# Nanobody replacements against a bacterial glyoxalase-family protein

The target is a bacterial glyoxalase/fosfomycin resistance/dioxygenase domain-containing protein.

Target sequence: MNPKTAREAEAAEFGRKLRGFGINLIVKDVLASVNFLREVLQMKVHRDNQDFAVVQSGRTYFQLHADHTYHSNPLPSLLPQEGARGAGVELRLYEIDPDECEVRARKLDFVILKKSEDRPHGLRECYILDNDGYCWVPSRTTENKSNNS

Starting nanobody, numbered sequentially rather than by an antibody scheme: QVQLQESGGGLVQAGGSLRLSCATSTHTLSLQDIAWFRQAPGKEREFVAVLRGVLGKTDYANSVKNRFTISRDNAKNTVYLQMNSLKPEDTAVYYCAAANEVTDSYDPADFDNWGQGTQVTVSS

Predicted complex (target, then binder):
Amino acid sequence: MNPKTAREAEAAEFGRKLRGFGINLIVKDVLASVNFLREVLQMKVHRDNQDFAVVQSGRTYFQLHADHTYHSNPLPSLLPQEGARGAGVELRLYEIDPDECEVRARKLDFVILKKSEDRPHGLRECYILDNDGYCWVPSRTTENKSNNS
Amino acid sequence: QVQLQESGGGLVQAGGSLRLSCATSTHTLSLQDIAWFRQAPGKEREFVAVLRGVLGKTDYANSVKNRFTISRDNAKNTVYLQMNSLKPEDTAVYYCAAANEVTDSYDPADFDNWGQGTQVTVSS
């Protein structure tokens, strides 16, 4: 079996196992996006190559897919030609320290849309843009953790 | 850290034109706030023009409005400053600078990374 056919069989097997809610993010450069997810958000990455990646955050899995893997599918035509993707969507992460993520994002020169702040809804959160402008919002509770346990 | 390098400066007669380039190391240029500042001898560094990546806006100092145009080429990771109708008072070292945080500031202190500068001299 040639490598291309093996990858298709592997993708089909993975697809048949998926359950519940899922997100596929269409990205310009999968390996660059993986770098952001690993280094800024400390996510675990499975099966990454130039075409796609399977990413894990806690118990949740999602996928990255490269622009070039979409052929006759009209969905990519909805993407902006320039600027940030994912308008109107926050990719929220819970029990992930926003201050630590912000420090790592700034060190790696990623754009901070909104710095870490305490919010009235009981969370401290930060708004960080990835390579494609998707907005990630790591957060943790604002209550005194030792007093609220 | 974002690395920035200006080029394209030189000597030009009043009324002439120059195009400055700012080469960047960022892979997210379309999202970055990139600005040009200038500093004449004995003066403080002053704002010239800014391209707000996320906000999708450009803005200019009043002294250069309608004469200068900021633009970018994302494929080349380069920002440009087209300077037309140059005047002797435009003589300065020109710097490009990048900000990591989205703001509406024109203050040099709010820009995190700076180039080394390129000299523009406009003769009368």

All structures and binding outcomes here are computed, not measured.

## V54L, N100A and T103S

Together, V54L, N100A and T103S are predicted to weaken binding. In the starting nanobody, Asn100 pairs backbone to backbone with target Ile112, Val54 grazes the target, and Thr103 makes no lasting contact. The variant cannot be placed reliably, so the cause stays open.

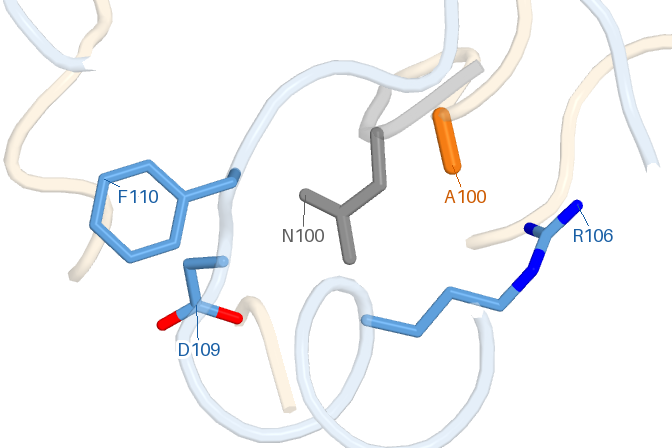
N100A near target Arg106, Asp109 and Phe110, with the old side chain gray, the new one orange and target residues blue. Dashes in these pictures mark polar contacts in a single prediction; the discussion ignores those that don't recur across predictions.

## V54E and V102A

With V54E and V102A, predicted binding is greatly reduced. Binder Val102 rests against target Leu113, while Val54 brushes target Val111, Leu113 and Leu129. No dependable pose emerges, but the replacements may sacrifice packing and bring charge to a hydrophobic patch.

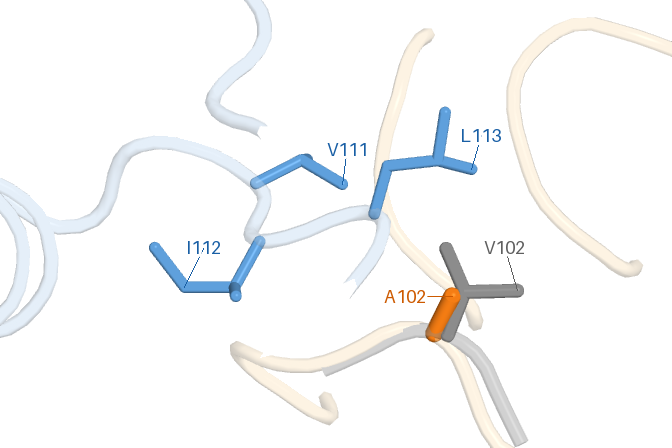
V102A overlaid on the earlier pose, beside target Val111, Ile112 and Leu113.

## L31R and E101F

L31R with E101F is computed to be highly unfavorable. Binder Leu31 sits against target Gly83, Ala84 and Gly133, and Glu101 forms a salt bridge with target Arg106. The new arrangement is uncertain, though arginine may fit that surface poorly and phenylalanine cannot keep the bridge.

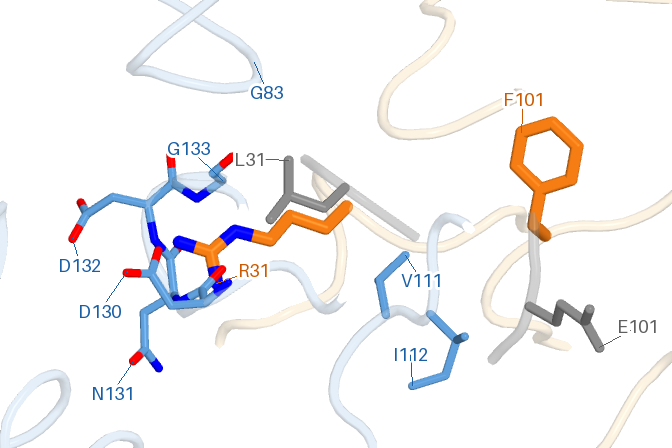
L31R and E101F on the earlier pose, with target residues including Gly83, Ile112 and Gly133.

## T28I, L31Y and V102I

T28I, L31Y and V102I are predicted to destabilize the complex severely. All enlarge side chains already touching the target: Thr28 at target Asn131, Leu31 around target Gly83, and Val102 at target Leu113. Crowding is plausible, but there is no trustworthy pose to confirm it.

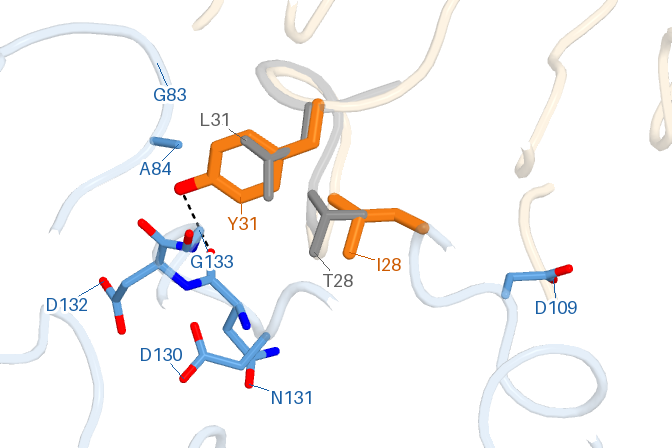
L31Y and T28I near target Gly83, Ala84, Asn131 and Gly133.

## N100L

N100L is predicted to strengthen binding and becomes the running best. Binder Leu100 keeps the backbone hydrogen bond with target Ile112 and adds packing against target Arg106 and Asp109. Leucine probably helps by covering the nonpolar portions of these charged residues.

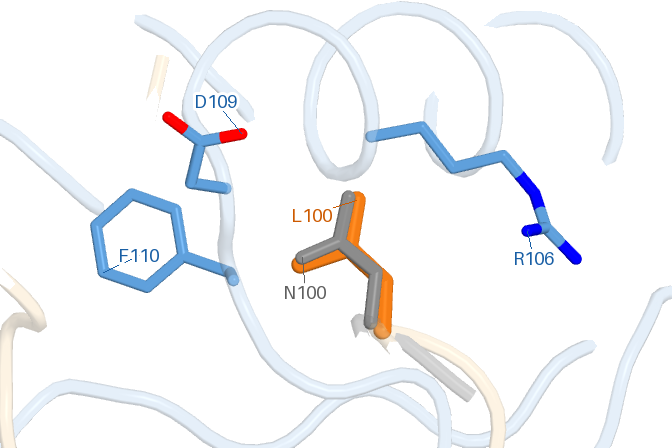
N100L beside target Arg106, Asp109 and Phe110.

## S30T and L31I

Adding S30T and L31I is predicted to diminish binding sharply. Binder Ser30 hydrogen-bonds to the backbone of target Gly83, which Leu31 also touches. Both replacements branch close to the backbone and may disturb this fit, although their contacts remain unresolved.

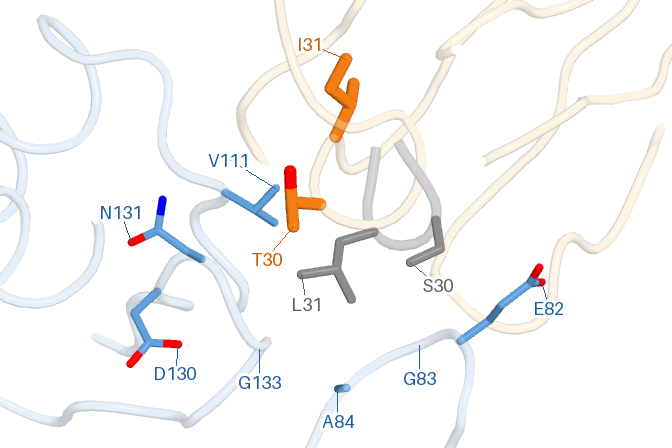
L31I and S30T on the earlier pose, near target Glu82, Gly83, Ala84 and Gly133.

## L31Y

With L31Y alone, predicted binding is reduced. Binder Tyr31 retains leucine's packing partners, adds target Val111 and Asp132, and hydrogen-bonds to the target backbone at Gly83, Asp132 and Gly133. These contacts do not explain the loss, a reminder that extra contacts need not mean a better fit.

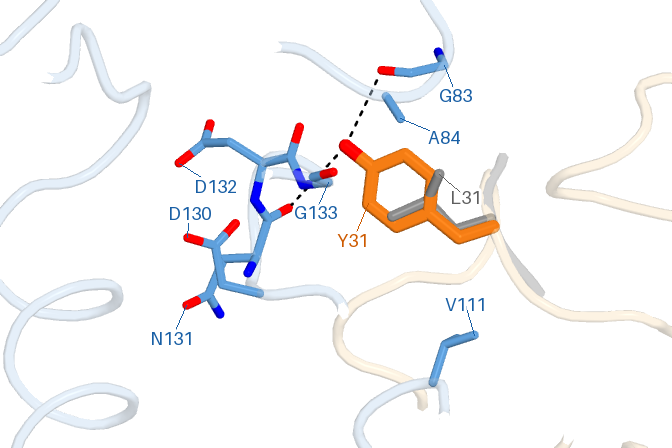
L31Y among target Gly83, Ala84, Val111, Asp132 and Gly133.

## L100F, E101R and N113I

The combination of L100F, E101R and N113I is computed to be very unfavorable. Binder Leu100 and Glu101 both engage target Arg106, while Asn113 only skims target Asp109. The variant has no reliable placement, but reversing the charge beside target Arg106 and Lys115 could cause repulsion.

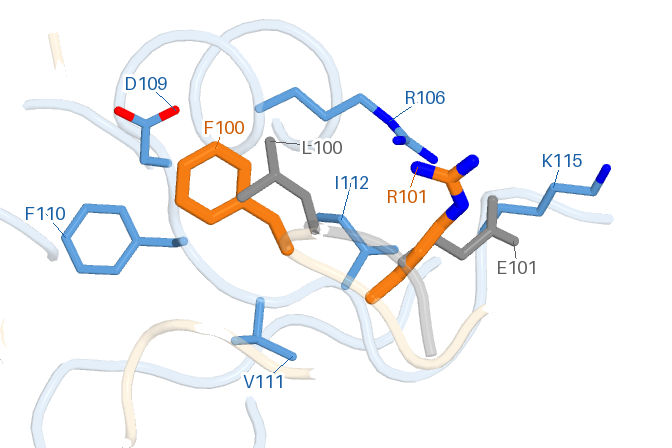
L100F and E101R on the earlier pose, near target Arg106, Asp109 and Lys115.

## T28I

T28I leaves predicted binding essentially unchanged and is not kept. In the running best, Thr28 hydrogen-bonds to the backbone of target Asn131. Isoleucine instead lies against target Asn131 and Asp132, perhaps an even trade.

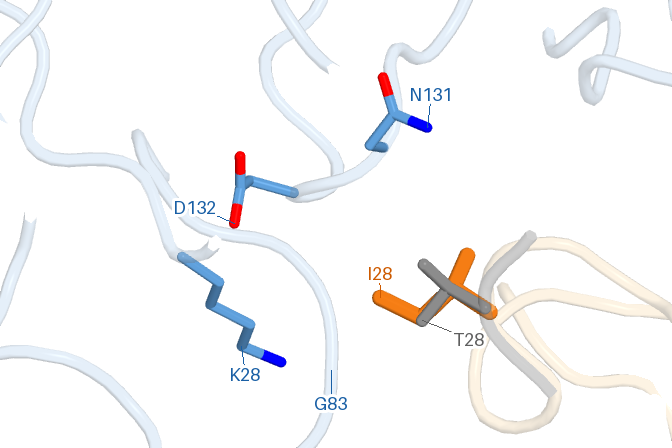
T28I near target Lys28, Gly83, Asn131 and Asp132.

## T28N, A99P and L100A

T28N, A99P and L100A are predicted to boost binding, and all three carry forward. Binder Asn28 preserves the bond to target Asn131, while Pro99, like alanine, has no steady contact. Ala100 exchanges leucine's contacts for a backbone hydrogen bond to target Arg106.

Elsewhere, binder Gln1 gains a backbone bond with target Arg106, Ser25 bonds to target Asp109, and Gln32 meets target Val111, while Glu101 loses its salt bridge. The binder seems to settle differently, and no single replacement can take the credit.

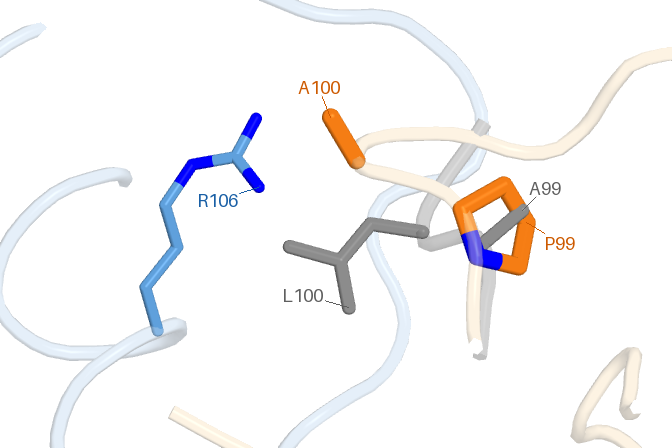
L100A and A99P beside target Arg106, with the old binder laid onto the new pose.

## L31Y, V54I and E101M

Predicted binding is greatly reduced by L31Y, V54I and E101M. In the running best, Glu101 lies against target Ile112, Lys114 and Lys115 and bonds to the last one's backbone, while Val54 is peripheral. The new contacts are uncertain; L31Y was unfavorable alone, and methionine may compound that by losing the hydrogen bond.

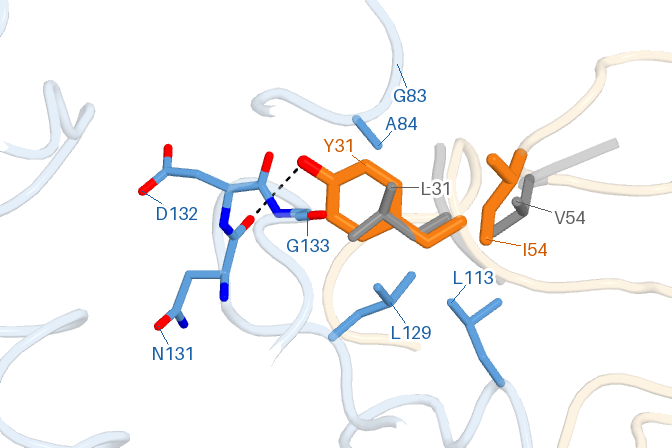
L31Y and V54I near target Gly83, Leu113, Leu129 and Gly133.

## Y106V

After Y106V, predicted binding is about the same, so the running best stands. Neither tyrosine nor valine at this binder position touches the target consistently.

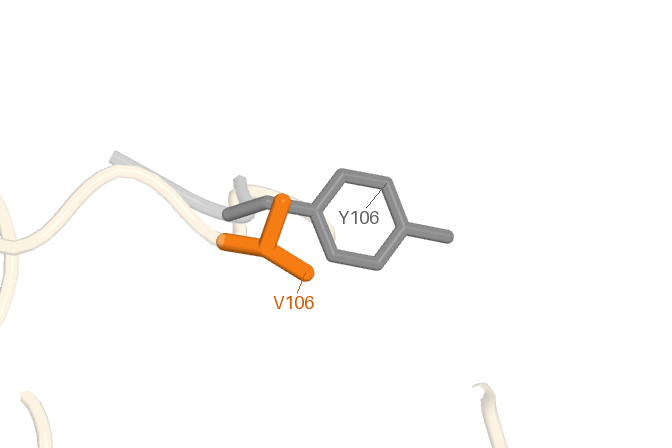
Y106V, with no target residue close enough to draw.

## G56E

G56E is computed to be roughly neutral and is not retained. Binder position 56 makes no stable contact either way, which may be why added charge is tolerated.

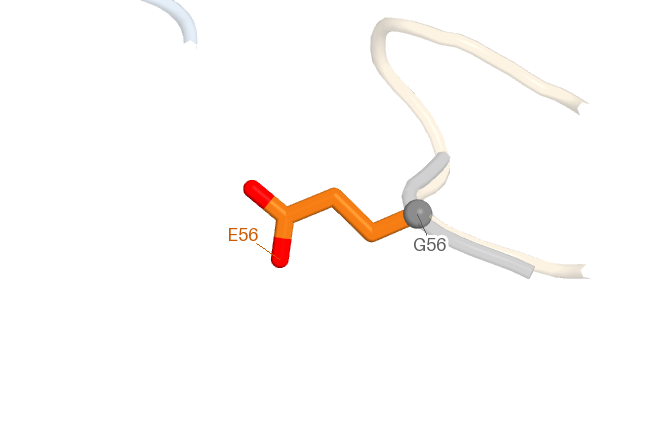
G56E, with no target residue within drawing range.

## R52N and Y106V

R52N with Y106V is predicted to stabilize the complex, making this design the running best. Neither binder position has steady target contacts before or after, so contacts do not explain the gain. Since Y106V alone was neutral, R52N appears responsible, by itself or together with it.

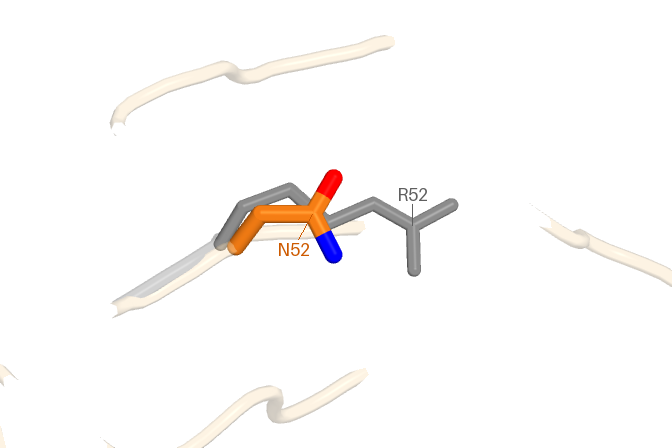
R52N, with no target residue near enough to show.

## T26R and E101P

T26R and E101P are predicted to weaken binding drastically. Binder Thr26 lightly touches target Asp109 and Val111, while Glu101 engages target Ile112 and Lys115. No convincing pose results; proline might distort the loop beside binder Val102, or arginine might not fit.

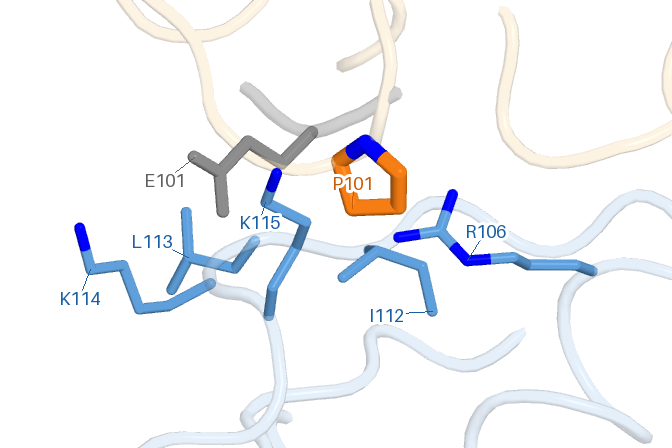
E101P on the earlier pose, near target Arg106, Ile112, Leu113 and Lys115.

## T26N

T26N alone is computed to be strongly unfavorable. Like threonine, binder Asn26 only grazes target Asp109 and Val111, so the contacts offer no explanation. Threonine may instead support the shape of its loop, CDR1.

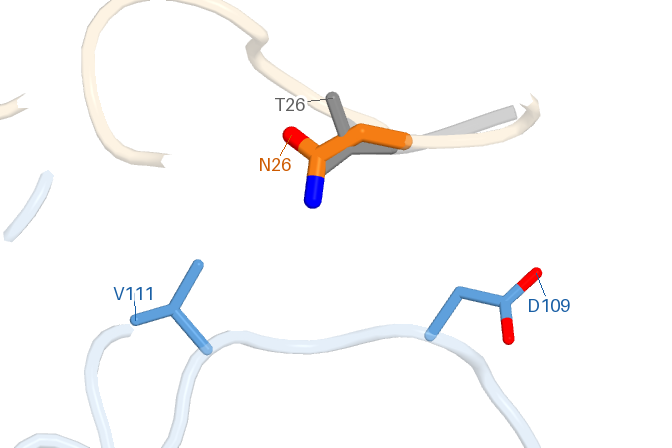
T26N beside target Asp109 and Val111.

## L31G and E101L

L31G plus E101L is predicted to diminish binding greatly. Binder Leu31 now touches target Leu129 as well as Gly83, Ala84 and Gly133. The variant's geometry is unresolved, but glycine has no side chain to pack there, and Leu101 lacks glutamate's polar end for bonding near target Lys115.

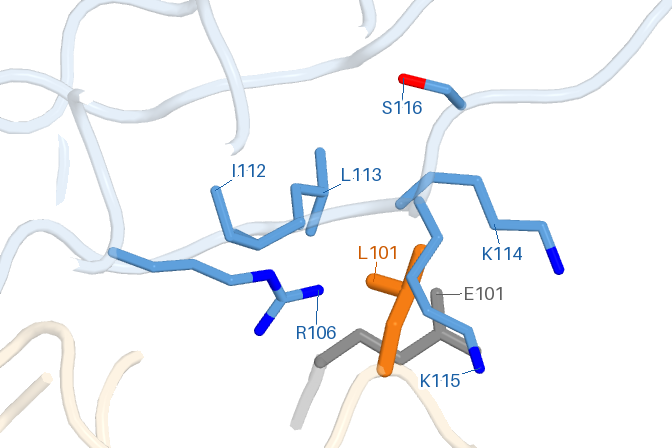
E101L on the earlier pose, near target Arg106, Ile112, Lys114 and Lys115.

## A100K

With A100K, predicted binding is reduced. Binder Lys100 keeps alanine's backbone hydrogen bond to target Arg106, so no lost contact accounts for it. A positive charge near that arginine is a possible cause.

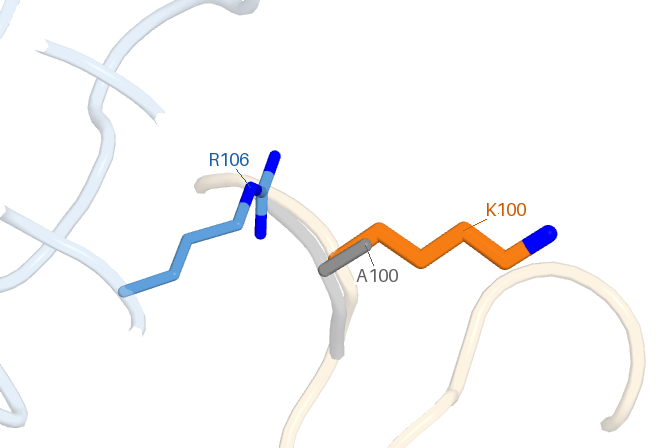
A100K beside target Arg106.

## The final design

The best design overall carries T28N, R52N, A99P, N100A and Y106V relative to the start. Its predicted binding is greatly improved, and its interface is modelled with confidence.

Final sequence: QVQLQESGGGLVQAGGSLRLSCATSTHNLSLQDIAWFRQAPGKEREFVAVLNGVLGKTDYANSVKNRFTISRDNAKNTVYLQMNSLKPEDTAVYYCAAPAEVTDSVDPADFDNWGQGTQVTVSS

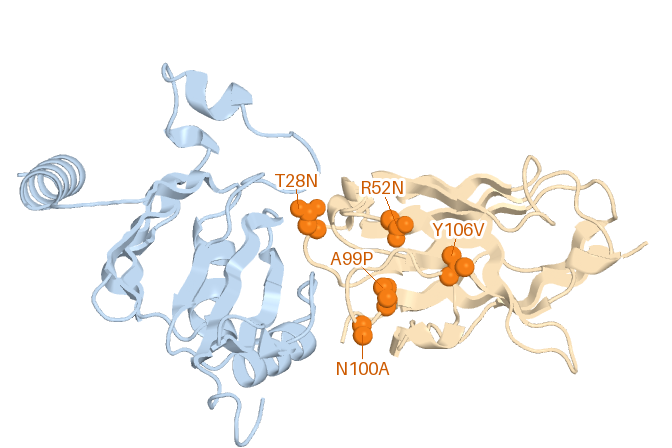
The final complex, with the target pale blue, the binder pale orange and side chains that differ from the start as orange spheres.

## What this target wants

The predictions favor a binder that hydrogen-bonds to the target's backbone. In CDR1, Asn28 and Ser30 do so at target Asn131 and Gly83, with Leu31 packed alongside. Every design replacing that leucine fares worse, although only tyrosine is tested alone. Binder Thr26 is worth keeping despite its faint contacts.

In CDR3, the models favor Val102, which pairs with the backbone of target Ile112 and covers target Leu113, and Glu101 beside target Lys115. Both are changed only in combinations, so their individual importance is inferred. Binder position 100 does well with leucine, or with alanine alongside Asn28 and Pro99.

The framework contributes too: Gln1, Val2 and Ser25 hold target Asp109, while Arg72 and Asn74 engage target Glu82. Away from the contacts, binder Asn52 with Val106 is favored.

The predictions argue against positive charge at binder position 100 and probably 101, against resizing Leu31, and against assuming that a lightly touching residue is free to change.